The target is the bacterial mitomycin resistance protein.

Target sequence: MPVAKPESRRLQDLVSVGPAIEAAFHELGIFEVKALIGQDADRLFKRLCQQRRERIDICCRDVFAAAIAQAEDPELPEEARQWWWWSRRRKANQA

Starting antibody Fv, numbered sequentially along each chain: VH: EVQLVESGGGLVQPGGSLRLSCAASEITSNYYEWRWVRQAPGKGLEWVSDINHRGKAVYADSVKGRFSISRDNSKNTMYLQMSDLRAEDTAVYYCARELIEAGELNYVWGQGTTVTVSS VL: DIQMTQSPASLSASVGDRVTISCQASQDVGEDLNWYQHKPGRAPKLLIFDSNQLATGVPSRFSGSGSGTHFTLTISSLQPEDIATYYCLQEDIKTNTFGGGTKVEIK

Computed backbone of the complex, before any changes:
Amino acid sequence: MPVAKPESRRLQDLVSVGPAIEAAFHELGIFEVKALIGQDADRLFKRLCQQRRERIDICCRDVFAAAIAQAEDPELPEEARQWWWWSRRRKANQA
Amino acid sequence: EVQLVESGGGLVQPGGSLRLSCAASEITSNYYEWRWVRQAPGKGLEWVSDINHRGKAVYADSVKGRFSISRDNSKNTMYLQMSDLRAEDTAVYYCARELIEAGELNYVWGQGTTVTVSS
Amino acid sequence: DIQMTQSPASLSASVGDRVTISCQASQDVGEDLNWYQHKPGRAPKLLIFDSNQLATGVPSRFSGSGSGTHFTLTISSLQPEDIATYYCLQEDIKTNTFGGGTKVEIK
Repeated sequence: MPVAKPESRRLQDLVSVGPAIEAAFHELGIFEVKALIGQDADRLFKRLCQQRRERIDICCRDVFAAAIAQAEDPELPEEARQWWWWSRRRKANQA
Repeated sequence: EVQLVESGGGLVQPGGSLRLSCAASEITSNYYEWRWVRQAPGKGLEWVSDINHRGKAVYADSVKGRFSISRDNSKNTMYLQMSDLRAEDTAVYYCARELIEAGELNYVWGQGTTVTVSS
Repeated sequence: DIQMTQSPASLSASVGDRVTISCQASQDVGEDLNWYQHKPGRAPKLLIFDSNQLATGVPSRFSGSGSGTHFTLTISSLQPEDIATYYCLQEDIKTNTFGGGTKVEIK
């Protein structure tokens, strides 16, 4: 009988999430960790580019992926909390 | 519930100028984008201009150099300054406001204001 | 500006019919395409965003699909209140473009 714990983490408590990424989440209307659950990294990244009307480094998408994964799994392995782990997965899928 | 109210429409002669305003009933965030869309009589919708939360403005080719969009966040109001008006600018002008809430796109539209360009 | 070609320009169908509307972009736009419903005398209403995401409060009979240059809006079972003109809207970093519209009528 698992009991769901209240979310206690702030956005910047997530690995790979600094002030710039928190600001990006705020622009996307995401202000707390649980709002990342069920989000899609590619869609959020696309929306941010559209909303800012500028090209943004694709690594931002990889940080979003890392953040979403951490929100969805508090026990996420350390390697998958790193944005470059998601960068490598993205590049492997492109090959 | 946020409501948008356009104003400033009217009858104007070719070559004339007009300023449209769009006021929102309440402020919910600074991260919204404003949009003007128009519909000429018997025609479909045509995008006119957007201004984003950082103040970056973009325009349809048909209005570039003649129209200028701006926003005043302290008044929660957007403006469209129209110059060198032509008969083909005759339309109902709708304002819209786009907001992202929890990653989801949310739109609010006004009811429109009519601009008629005629001799 | 990107050109958006919408088809058909109009259609008539019976209540309960499946209706499909197409939109073609002049260049690859990824999934950056929205669908709007517009009834005379009313503001446009967002139905679908990002190609296939249903907007809040929109009935589940509406769905969208596609990516790149070809997109569709589907109404799985047409209802009398679905009489409207439907528009696709392509959004880009620099510009946005509506399709020409599809007027949907009941036979």

All structures, and every gain, loss or retention of binding, were computed rather than measured.

The first round gave mutant VL D50Q with VL Q53E; predicted binding was about the same, and the starting design stayed. D50, in CDR-L2, had formed salt bridges with target R43, K46 and R47, whereas glutamine made only faint contact. Nearby, VL E53 gained a bridge to R43, so one acid may have compensated for the other beside this basic patch.

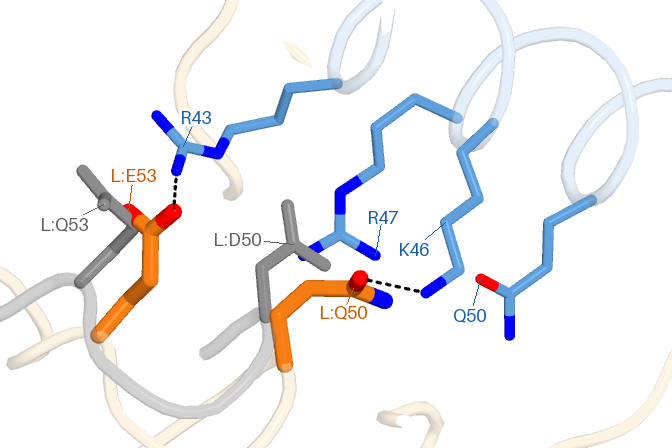
VL D50Q and Q53E by target R43, K46, R47 and Q50, with old side chains gray, new ones orange and target residues blue. Only one of the repeated predictions is pictured each time, with dashes for its possible hydrogen bonds; the text goes by what most predictions agree on, which may be fewer bonds.

For predicted binding, VH R54Y with VL N96L was neutral, and the pair was not kept. In CDR-H2, R54 had bridged target E27 and E54 while lying near the like charge of R52. Tyrosine hydrogen-bonded to E27 and rested against R52, perhaps trading away attraction and repulsion together. VL position 96 only grazed target R53 either way.

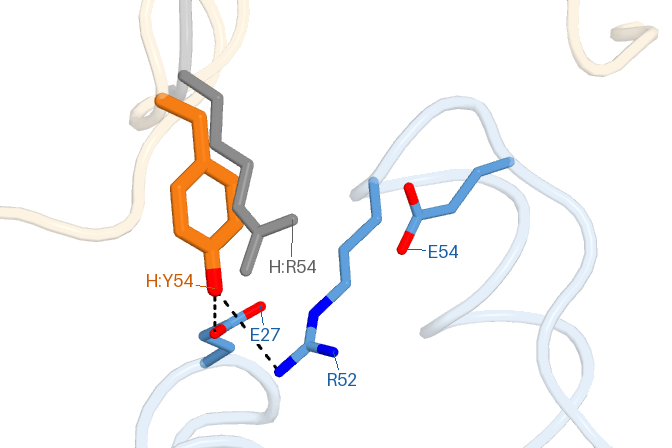
VH R54Y with target E27, R52 and E54.

The next mutant, VH I100F with VH L105A, was expected to bind far less avidly than the starting design. In CDR-H3, I100 had nestled against target L28, R47 and Q51, and L105 had brushed R47. The mutant could not be placed reliably, so crowding by the phenyl ring remained only a guess.

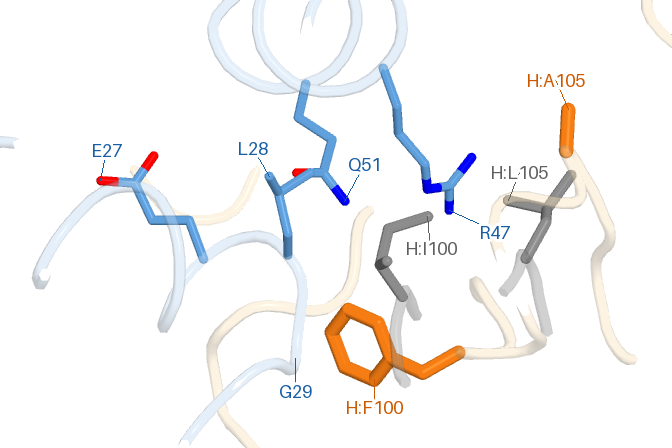
VH I100F and L105A with target E27, L28, G29, R47 and Q51.

Mutant VH G103T with VL E91D followed; predicted binding was diminished. The G103 backbone had hydrogen-bonded to target L28 and R43. Threonine instead lay against R43 and bonded through its backbone to R47, while VL D91 gained only a faint touch on target Q50. The pose shifted and VH I100 and A102 lost contacts, suggesting that CDR-H3 had little room for the added side chain.

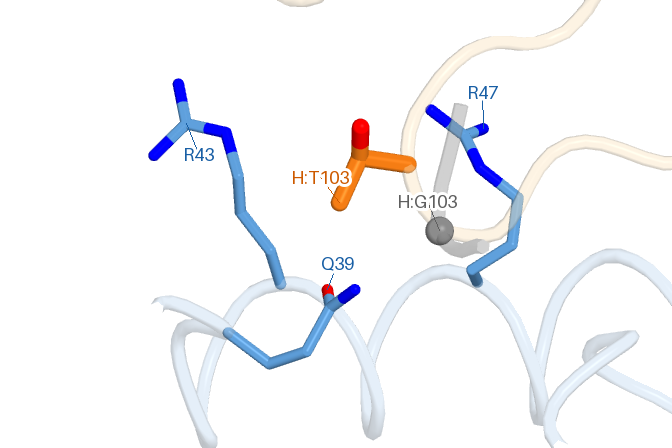
VH G103T with target Q39, R43 and R47, the old binder laid onto the new pose.

For predicted binding, VH K56L with VL I93N was severely detrimental. K56 had lain along target R53 and hydrogen-bonded to its backbone, while I93, in CDR-L3, had covered target R53, E54 and R55. Both mutations altered the grip on this loop, but with no trustworthy pose neither could be singled out.

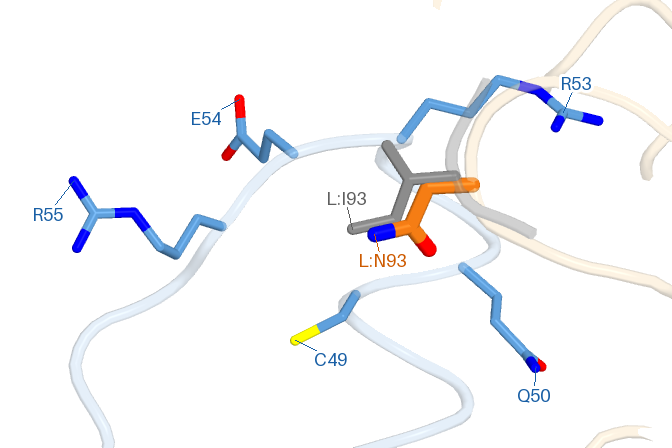
VL I93N with target C49, Q50, R53, E54 and R55.

The mutant carrying VH E33I and VH E98Q was expected to bind more avidly than the starting design, and became the best design so far. E33, in CDR-H1, had bridged target R53, and E98, in CDR-H3, had bridged R47. Isoleucine now sat against target Q51, which glutamine just reached. The loss of salt bridges does not explain a gain, though burying fewer charges may have cost less in shed water.

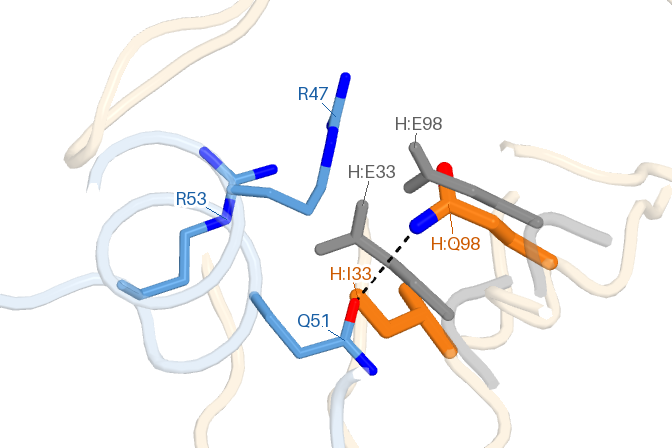
VH E33I and E98Q with target R47, Q51 and R53.

Next came mutant VH G103D with VL I93L; predicted binding fell. Leucine reproduced the contacts of isoleucine. Aspartate gained a salt bridge to target R43, but the backbone bond to L28 disappeared, as did those from VH A102 to G29 and Q39. The new charge pair apparently did not repay the disturbance of CDR-H3.

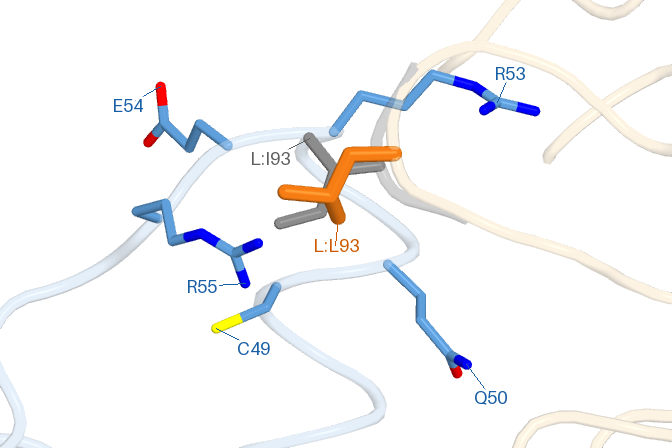
VL I93L with target C49, Q50, R53, E54 and R55.

For predicted binding, VH Y31E with VL D92E was highly detrimental. Y31, in CDR-H1, had leaned on target H26, E27 and F31, whereas glutamate found no stable partner. VL position 92 kept its backbone bond to target R53. Losing the ring and putting an acid near E27 seemed the likelier cause.

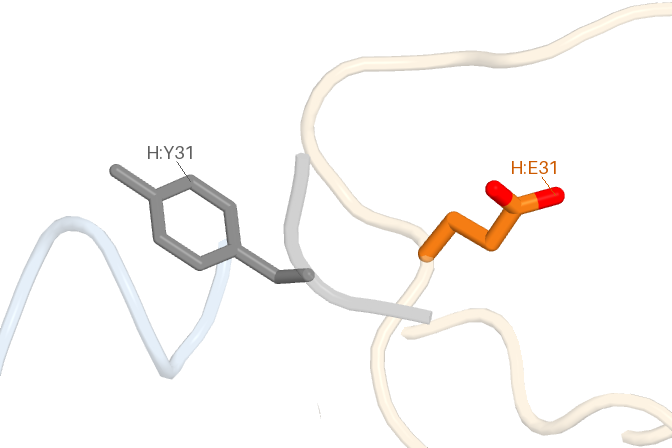
VH Y31E, with the old binder laid onto the new pose and no target residue close enough to draw.

The VH I100V mutant was expected to bind more avidly than the best design so far, and replaced it. Valine, one carbon smaller, still met target L28, R47 and Q51. VH A102 moved its backbone bond from G29 to L28, taking over from G103. The smaller branched side chain probably let the loop settle more comfortably.

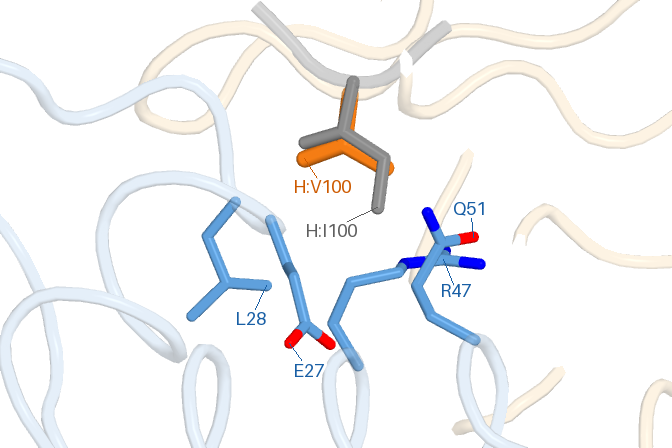
VH I100V with target E27, L28, R47 and Q51.

Mutant VH N52E with VH L105F came next; predicted binding dropped sharply. In CDR-H2, N52 had hydrogen-bonded to the backbone of target Q51 and R52. Glutamate, longer and lacking an amide donor, merely lay against R53, and VH H53 and R54 lost their polar links to target E27. Phenylalanine touched R47 as leucine had, although VH V100 lost that contact, so either mutation could have contributed.

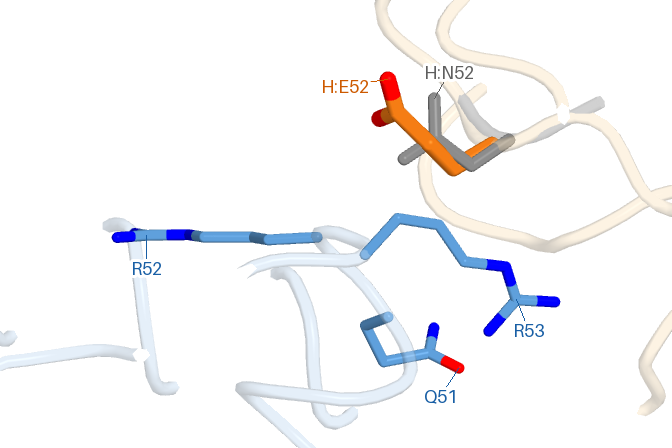
VH N52E with target Q51, R52 and R53.

For predicted binding, VL D50R with VL I93R was strongly detrimental. D50 had bridged target R47, and I93 had rested on target R53, E54 and R55. No dependable pose emerged, but repulsion was plausible with two arginines added opposite an arginine-rich surface.

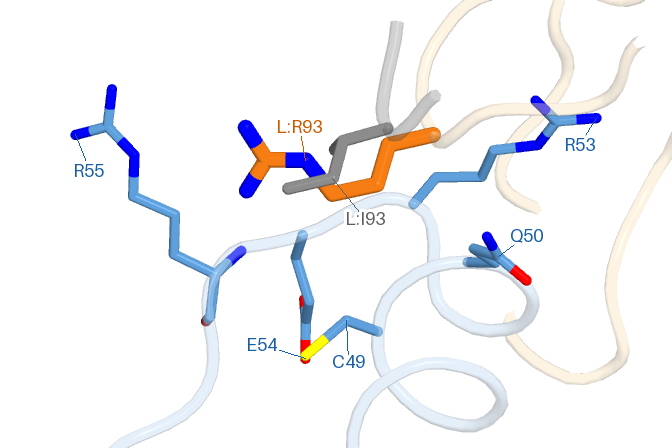
VL I93R with target C49, Q50, R53, E54 and R55.

The mutant with VH V100H and VH L105K was expected to bind less avidly than the best design so far. Histidine left valine's site among target L28, R47 and Q51 and touched G29 instead. Lysine stayed against R47 and added a hydrogen bond to Q50, but VH A102 lost its backbone bonds and VL D50 its bridge to R47. As with phenylalanine, a ring at position 100 may have fitted poorly.

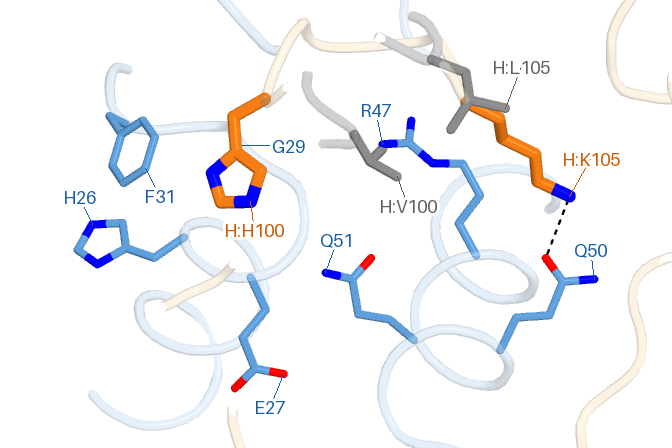
VH V100H and L105K with target H26, E27, G29, F31, R47, Q50 and Q51, the old binder laid onto the new pose.

Then came mutant VH H53Y with VL N96D; predicted binding was enhanced, and both mutations were carried forward. Histidine, in CDR-H2, had engaged only target E27, whereas tyrosine lay against and hydrogen-bonded to both E27 and Q51. In CDR-L3, aspartate turned a hydrogen bond with target R53 into a salt bridge. The longer reach and the matched charge could each have helped.

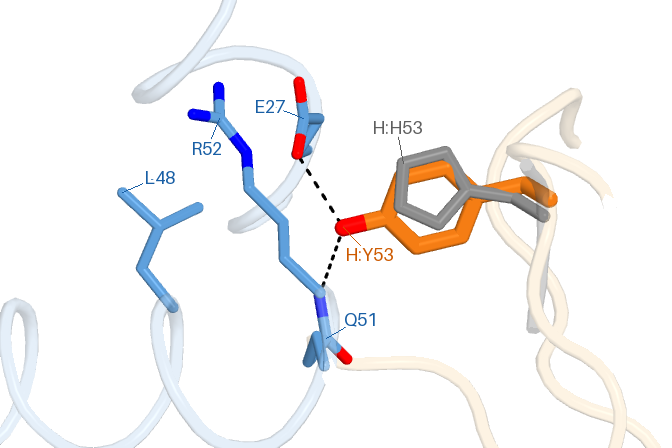
VH H53Y with target E27, L48, Q51 and R52.

For predicted binding, VH D50Y with VL T95V was very detrimental. Tyrosine still touched target R53 but could not replace the aspartate's salt bridge, and VH Y31, Y53 and R54 each lost a contact. VL T95 had only skimmed R53 and valine made no lasting contact, so the bulky, uncharged residue in CDR-H2 was the stronger suspect.

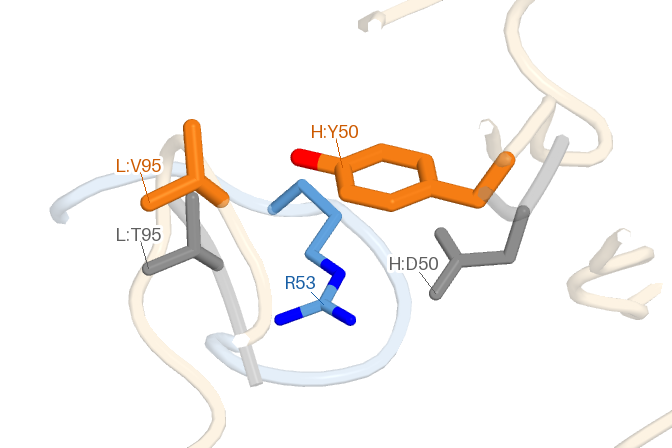
VH D50Y and VL T95V with target R53.

The VL D92G mutant was expected to bind much as the best design so far did, and was not adopted. This CDR-L3 position hydrogen-bonded to target R53 through its backbone, which glycine could do too. The acidic side chain appeared dispensable.

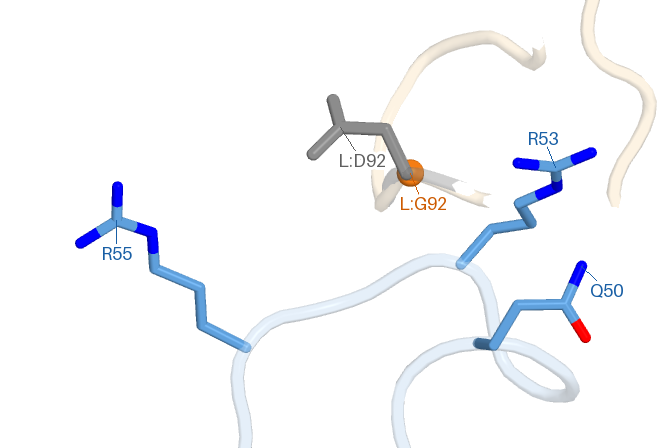
VL D92G with target Q50, R53 and R55.

Mutant VH G103N followed; predicted binding was diminished. Glycine by then only grazed target L28 and Q39, and asparagine only grazed Q39 and R43, yet neighboring VH A102 lost its backbone bond to Q39. This lone mutation agreed with the threonine and aspartate rounds: glycine probably mattered for the loop shape it allowed.

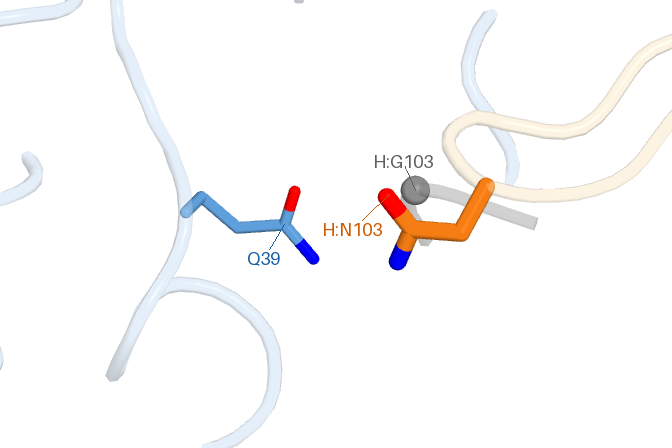
VH G103N with target Q39.

For predicted binding, VL D50S with VL D96I was severely detrimental. The aspartates had bridged target R47 and R53, respectively. Serine scarcely reached R47, isoleucine offered R53 only nonpolar contact, and VH Y53 lost its hold on Q51. New bridges from VL D32 to target K46 and VL E91 to R53 apparently could not make up for removing both acids.

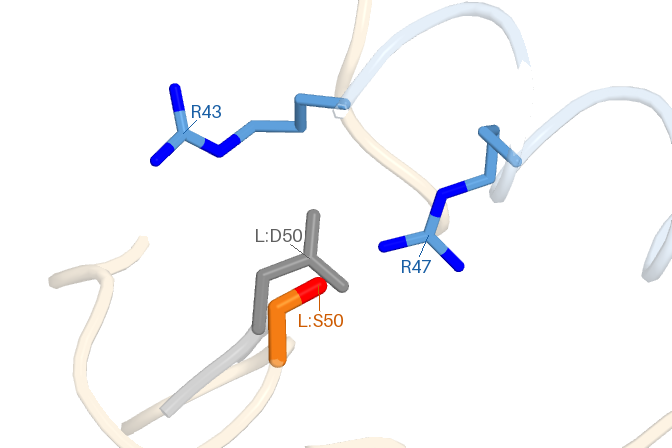
VL D50S with target R43 and R47.

The best design overall carried VH E33I, H53Y, E98Q and I100V with VL N96D. It had a confidently modelled interface and was predicted to bind far better than the start.

Final design: VH: EVQLVESGGGLVQPGGSLRLSCAASEITSNYYIWRWVRQAPGKGLEWVSDINYRGKAVYADSVKGRFSISRDNSKNTMYLQMSDLRAEDTAVYYCARQLVEAGELNYVWGQGTTVTVSS VL: DIQMTQSPASLSASVGDRVTISCQASQDVGEDLNWYQHKPGRAPKLLIFDSNQLATGVPSRFSGSGSGTHFTLTISSLQPEDIATYYCLQEDIKTDTFGGGTKVEIK

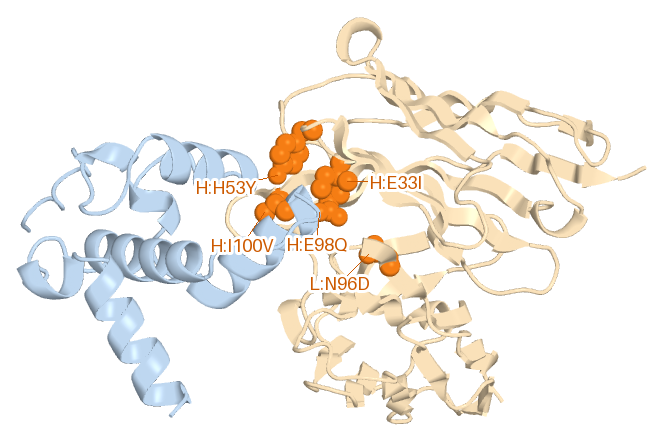
The whole final complex, target pale blue and binder pale orange, with side chains that differ from the start as orange spheres.

The predictions favor a binder that meets this target's basic residues with well-placed acids: VH D50 and VL D96 at target R53, and VL D50 and E91 at target R47. Not every acid is needed. The design improved with isoleucine and glutamine together at VH 33 and 98, VL D92 was dispensable, and VL D50 could be given up when an acid was added at VL 53.

Around target H26, E27, F31 and Q51, they favor tyrosines at VH 31 and 53, with the amide of VH N52 bonding to the target backbone. VH K56 and the nonpolar VL I93 cover the target's R53 loop. CDR-H3 fares best with a small branched valine at 100, against target L28, R47 and Q51, and glycine at 103, preserving the backbone bonds of A102.

The changes to avoid are rings at VH 100, side chains at VH 103, glutamate at VH 31 or 52, tyrosine at VH 50, added arginines facing the basic patches, and removing VL D50 and D96 together. Only the preferences for valine over isoleucine at VH 100 and glycine over asparagine at VH 103 were isolated by single mutations; the other preferences are inferred from pairs or from modelled contacts.